The starting design was an antibody Fv modelled against a mostly helical surface of a Crp/Fnr family transcriptional regulator from Flavobacteriaceae. All structures and outcomes here were computed, so they are plausible predictions that no experiment has checked.

Target sequence: MKNLIKYAIKYGLSEDLIQEINLNGKQIEIKKNENILNVGEHSKYIYIVIKGGFISQYFDDNKSKFRTTSFHIDNYHPFMTQPESYFSKKPSDTQIKAFKNSQVIEFHRNTIEKLSLKHKSFDKFCNTHIIEALIFINQIKSKLIGLPKDKLYDYLLEEHGPITKNVPSKYIAEFMGVTPQWLSKIKRTS

Starting design: VH: QVQLVQSGAEVKKPGSSVKVSCKASGGTFSKSFIHWVRQAPGQGLEYLGYINFADSNTNYNEKFKGRVTITADKSTSTAYMELSSLRSEDTAVYYCARDDLGLLPNPLAYWGQGTMVTVSS VL: DVVMTQSPLSLPVTLGQPASISCRSSQSVRFPYGSLKLYWFQQRPGQSPRRLIYKASNRDSGVPDRFSGSGSGTDFTLKISRVEAEDVGVYYCMQDLFLPFTFGQGTKLEIK

Residues are numbered sequentially along each chain, not by an antibody scheme, and binder residues are marked heavy or light. Both chains met the target stretch from I9 to G12: heavy F33, Y50 and N57 gathered around target G12, while light D96 formed a salt bridge with target K10. Heavy CDR-H3 rested on the helix bearing target T128 and E132, and light CDR-L1 reached toward target Y76, H77 and F136.

The first candidate, heavy N57S/light L99D, was a far poorer predicted binder than the start. Heavy N57 had hydrogen-bonded to the backbone of target G12, and light L99 had lain against target I9 and K10. The new complex could not be placed reliably. Serine may have been too short, or aspartate too polar for a greasy contact, but the two swaps could not be separated.

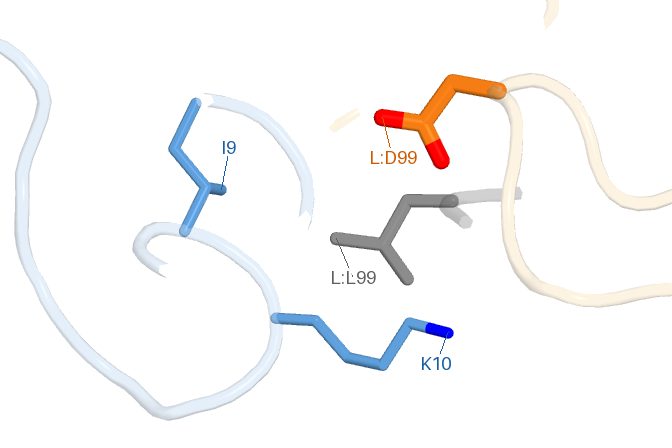
Light L99D beside target I9 and K10, with the old side chain gray, the new one orange and target residues blue. Here and below, any dashes link polar atoms that lie close in one sampled model; the discussion ignores those that don't recur across predictions.

With heavy N57H/L104I, computed binding went down sharply. The swaps replaced the same asparagine and a CDR-H3 leucine that had touched target T128, I131 and E132. No dependable pose emerged. Histidine is bulkier than asparagine and isoleucine branches closer to the backbone than leucine, so either might have fitted badly.

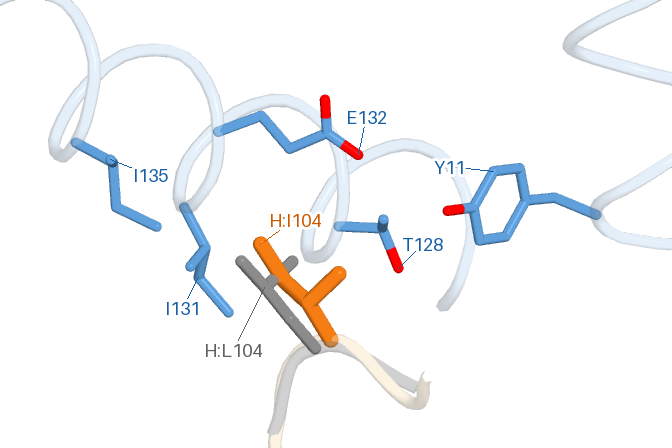
Heavy L104I among target Y11, T128, I131, E132 and I135.

Heavy D55Y, in CDR-H2, was expected to hurt badly. The aspartate had hydrogen-bonded to target S121, and the tyrosine's contacts remained uncertain. A large ring probably could not stand in for a short, charged acceptor there.

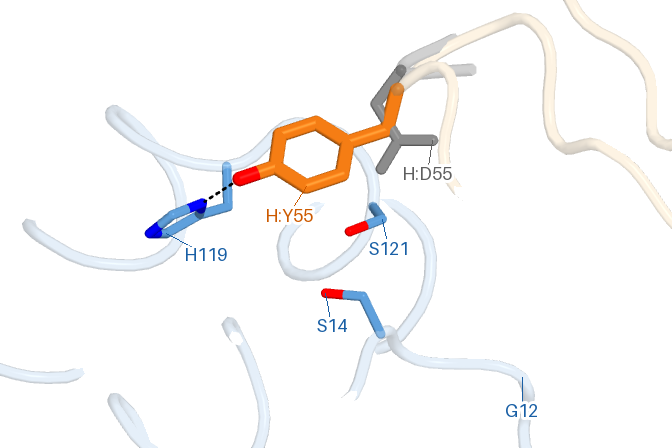
Heavy D55Y near target G12, S14, H119 and S121.

Heavy F33L made a poorer predicted binder. This CDR-H1 phenylalanine had covered target Y11 and G12. The candidate lacked a trustworthy pose, but a flat ring plausibly lay better than a branched side chain on the backbone that glycine leaves exposed.

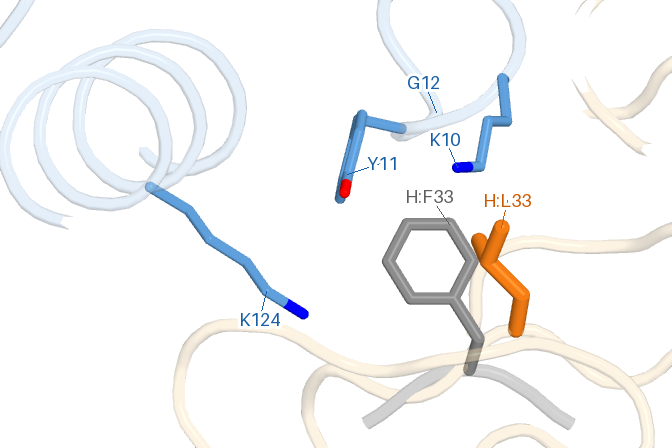
Heavy F33L with target K10, Y11, G12 and K124.

Computed binding went up with heavy N52F, which became the working design. The CDR-H2 asparagine had only grazed target Y11 and S121, whereas phenylalanine settled against target S121 and K124. Nearby, heavy A54 reached target K120 and heavy D55 bonded to the backbone of target S121, although heavy L104 and light F101 gave up some packing. The ring seemingly filled spare room, using the hydrocarbon stem of lysine as a nonpolar surface.

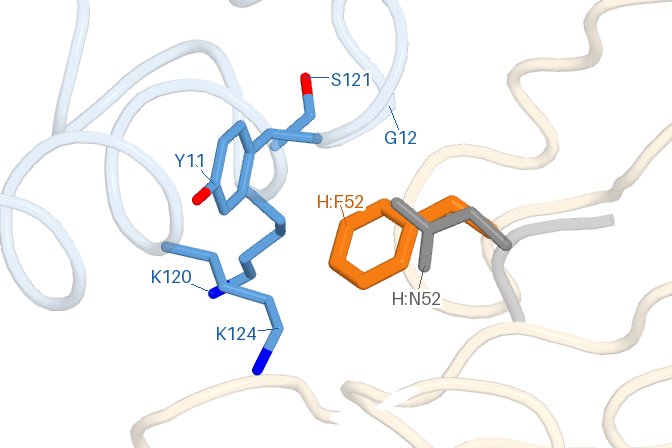
Heavy N52F amid target Y11, G12, K120, S121 and K124.

Light L97E sent computed binding far below that of the working design. The CDR-L3 leucine had leaned on target Y7, and no reliable arrangement was found with glutamate. Placing a charge against that aromatic ring may have cost hydration without supplying a partner.

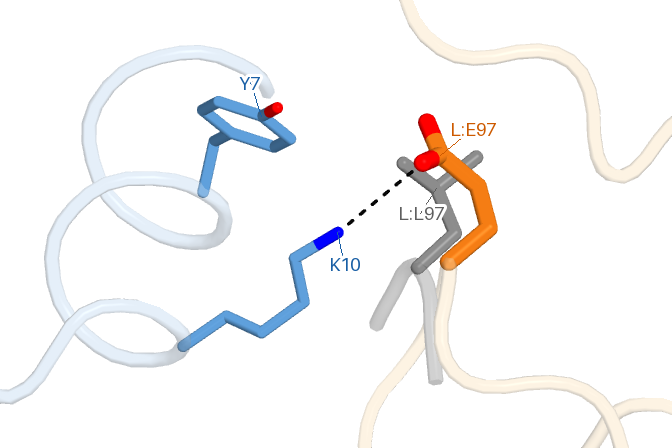
Light L97E next to target Y7 and K10.

Heavy K31D was expected to help, and it was carried forward. The CDR-H1 lysine had bonded to target K124 through its own backbone. Aspartate only brushed that residue, while the backbone of heavy G102 gained a bond to it. A likely benefit was the removal of positive charge close to target K120 and K124.

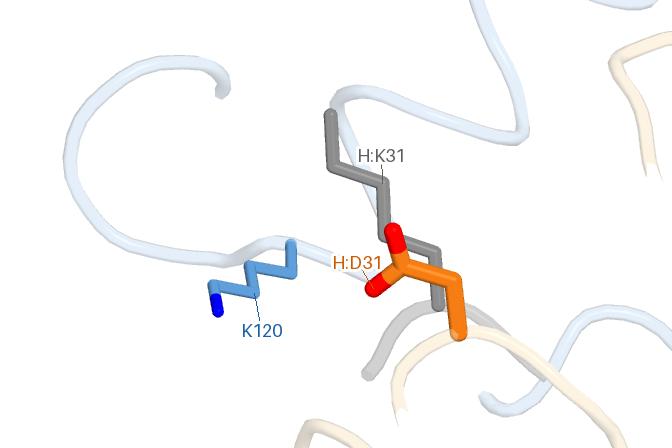
Heavy K31D and target K120.

Heavy S30T/D31K gave a much poorer predicted binder. Heavy position 30 had no lasting target contact as serine or threonine. The restored lysine skimmed target D123 and K124, and the backbones of heavy G102 and L103 lost their bonds to target K124 and T128, respectively. This fitted the idea of charge repulsion, though the threonine could have contributed.

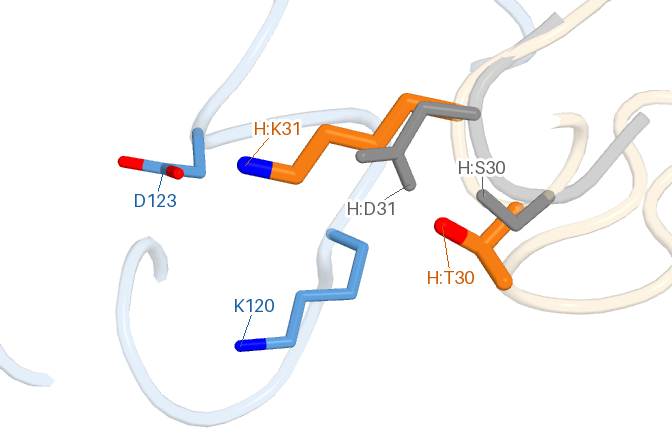
Heavy S30T/D31K near target K120 and D123.

Computed binding went down steeply with heavy F33H. Phenylalanine had by now been touching target Y11, G12 and K124. Of these, histidine kept only Y11, while adding a hydrogen bond to the backbone of target K10, and light D96, F98 and L99 also lost contacts. Together with the leucine result, this suggested that the site needed a side chain both aromatic and nonpolar, and that a new hydrogen bond was poor compensation.

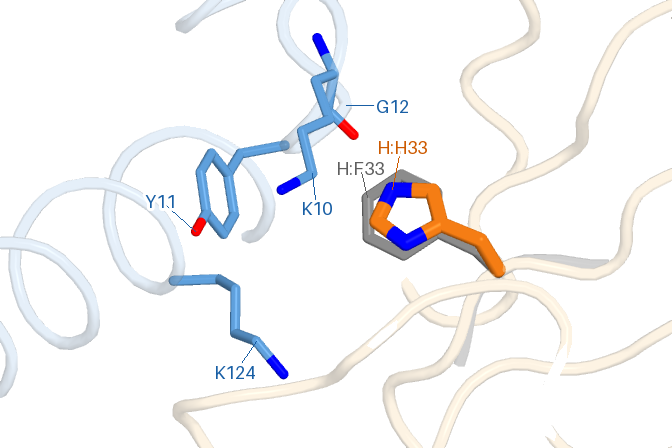
Heavy F33H alongside target K10, Y11, G12 and K124.

Heavy N57V/light Y33G was expected to hurt greatly. Valine could not reproduce the asparagine's side-chain bond to target G12, and glycine removed a ring that had lain against target H77, E132, A133 and F136. Either loss might have been responsible, and the resulting structure was too uncertain to interpret.

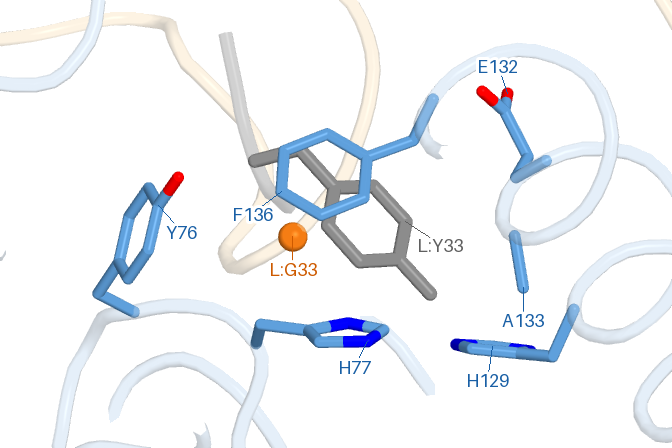
Light Y33G with target Y76, H77, H129, E132, A133 and F136.

The candidate heavy Y50T/light P32R was a far poorer predicted binder. Heavy Y50 had bonded to the backbone of target I9 and G12, and light P32 had rested on target E132. No credible pose was obtained. Threonine probably lacked the tyrosine's reach, and arginine might have disturbed CDR-L1, but neither swap was tried alone.

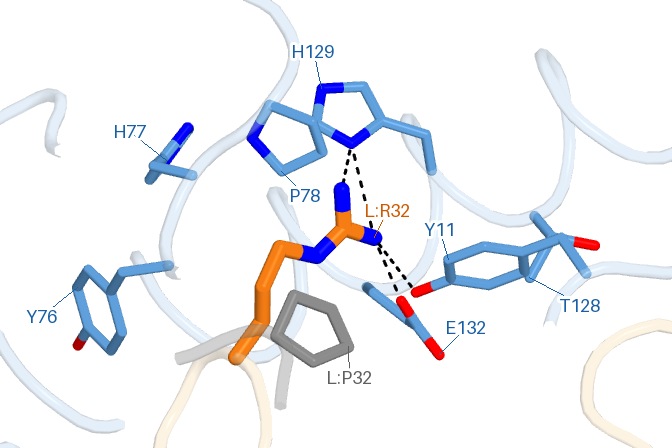
Light P32R among target residues including Y76, H77, P78 and E132.

Heavy D31L left computed binding essentially unchanged, so the working design kept aspartate. Where aspartate had hardly met target K124, leucine bonded to it through its backbone. The backbone bonds from heavy G102 and L103 disappeared, as they had with lysine, yet without an evident penalty. Since a neutral residue did as well as an acidic one, avoiding positive charge seemed to matter more than supplying negative charge.

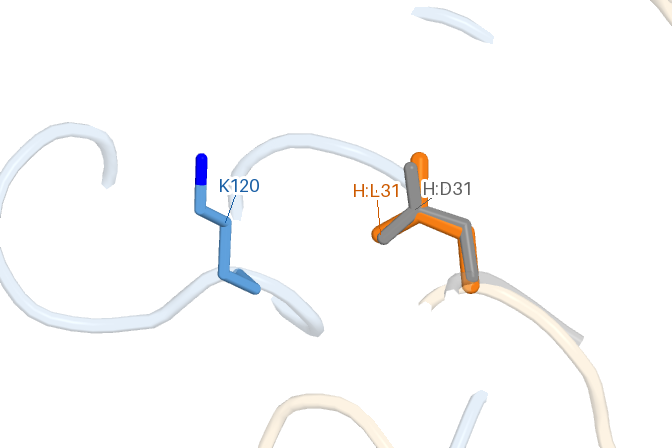
Heavy D31L beside target K120.

Light P32F/G34P produced a better predicted binder, and both swaps were kept. Light P32 had touched target E132, but phenylalanine lay among target L4, Y7, N75, P78 and F79, with its backbone bonded to those of target N75 and H77. At light position 34, glycine's glancing contacts gave way to proline resting on target F136 and H160. The ring appeared to occupy a largely nonpolar patch and the new proline may have stiffened the loop, though their separate shares were unknown.

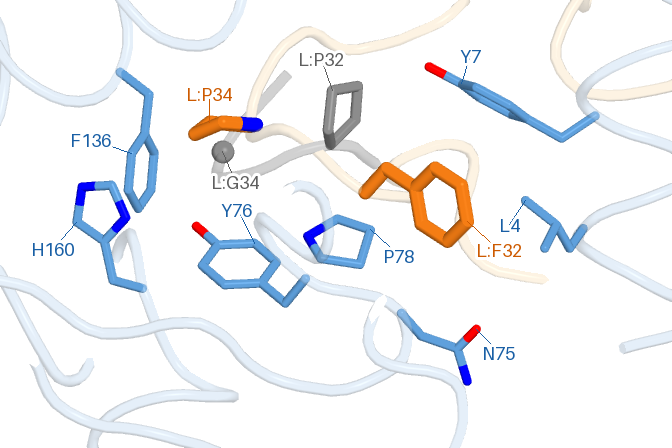
Light P32F/G34P with target L4, Y7, N75, Y76, P78, F136 and H160.

With light L36K/L97T, computed binding went up, and this became the working design. Light L36 had made no persistent target contact, and lysine just reached target E159. Light position 97 only brushed target K10 before and after. Elsewhere, heavy F52, A54 and P105 gained packing, while heavy Y50 and light F32 lost hydrogen bonds to target G12 and N75, respectively. Attraction between lysine and glutamate may have helped, but the contacts did not clearly explain the gain.

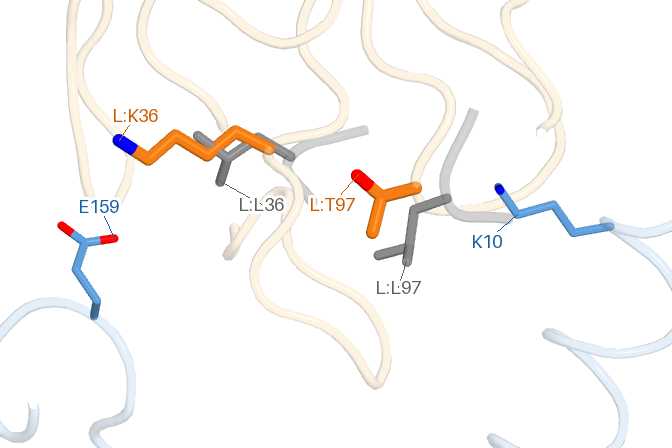
Light L36K/L97T near target K10 and E159.

Light Y33L was expected to hurt severely. Tyrosine had hydrogen-bonded to target H77 and nestled against target H77, F79, E132 and F136, whereas leucine met only target H129 and E132. Because this swap was made alone, it implied that hydrophobicity was not enough here, and that the ring, its hydroxyl or both mattered.

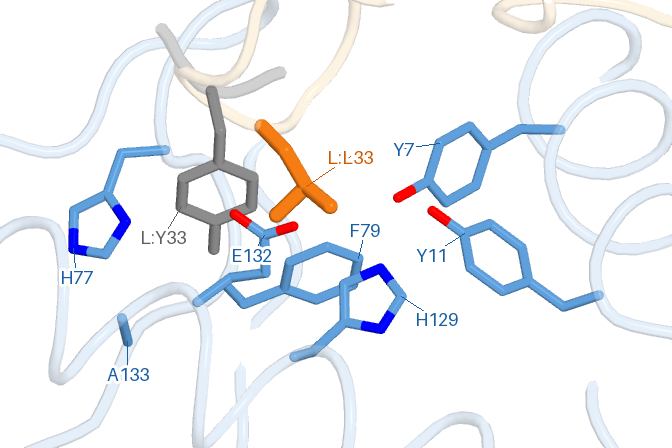
Light Y33L among target residues including H77, F79, H129 and E132.

Light F32M made little difference to computed binding, and phenylalanine stayed. Methionine preserved the packing against target N3, L4, Y7, N75 and P78 and the backbone bond with target H77, missing only target F79. This patch apparently accepted a large nonpolar side chain with or without a ring.

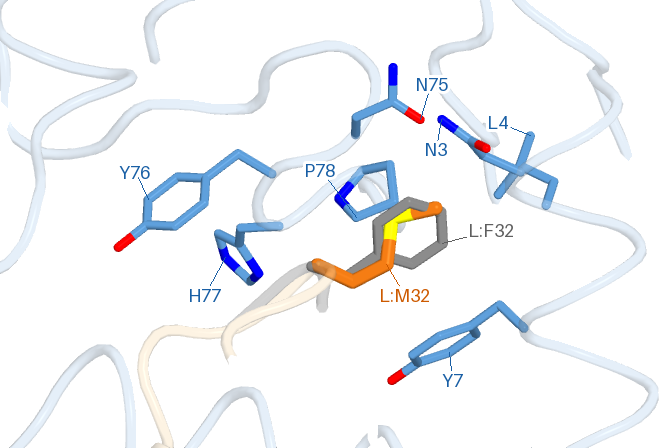
Light F32M with target N3, L4, Y7, N75, Y76, H77 and P78.

The best design overall combined heavy K31D/N52F with light P32F/G34P/L36K/L97T. It was a far better predicted binder than the start, and its interface was modelled with confidence.

Final design: VH: QVQLVQSGAEVKKPGSSVKVSCKASGGTFSDSFIHWVRQAPGQGLEYLGYIFFADSNTNYNEKFKGRVTITADKSTSTAYMELSSLRSEDTAVYYCARDDLGLLPNPLAYWGQGTMVTVSS VL: DVVMTQSPLSLPVTLGQPASISCRSSQSVRFFYPSKKLYWFQQRPGQSPRRLIYKASNRDSGVPDRFSGSGSGTDFTLKISRVEAEDVGVYYCMQDTFLPFTFGQGTKLEIK

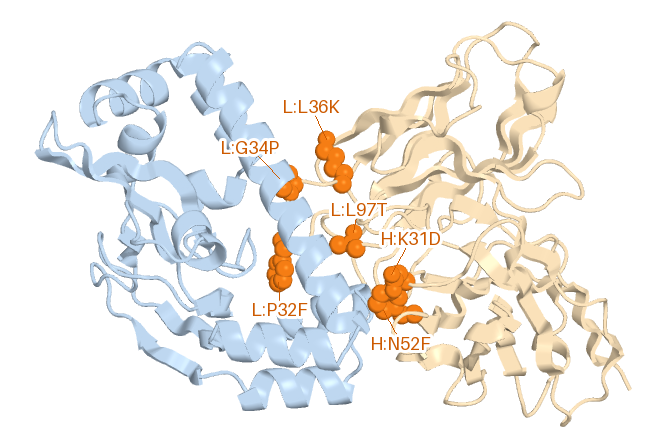
The whole final complex, with the target pale blue, the binder pale orange and side chains that differ from the start as orange spheres.

For this target, the predictions favored aromatic packing supported by hydrogen bonds to the target backbone. On the heavy chain, that meant phenylalanine at 33 over target Y11 and G12, and at 52 against target S121 and K124. Aspartate suited heavy 55, and heavy 31 could be acidic or neutral, with aspartate finally forming a salt bridge to target K120. Heavy Y50, N57 and L104 and light L99 looked worth keeping, although they were changed only in pairs.

On the light chain, the predictions favored phenylalanine or methionine at 32 and tyrosine at 33, covering the region around target Y7, H77 and F136. Light P34, K36 and T97 were supported only as parts of paired swaps, and the salt bridges from light R30 and D96 to target E159 and K10 persisted untested. The choices to avoid were lysine at heavy 31, a bulky ring at heavy 55, glutamate at light 97, and smaller replacements for the aromatic residue at position 33 of either chain.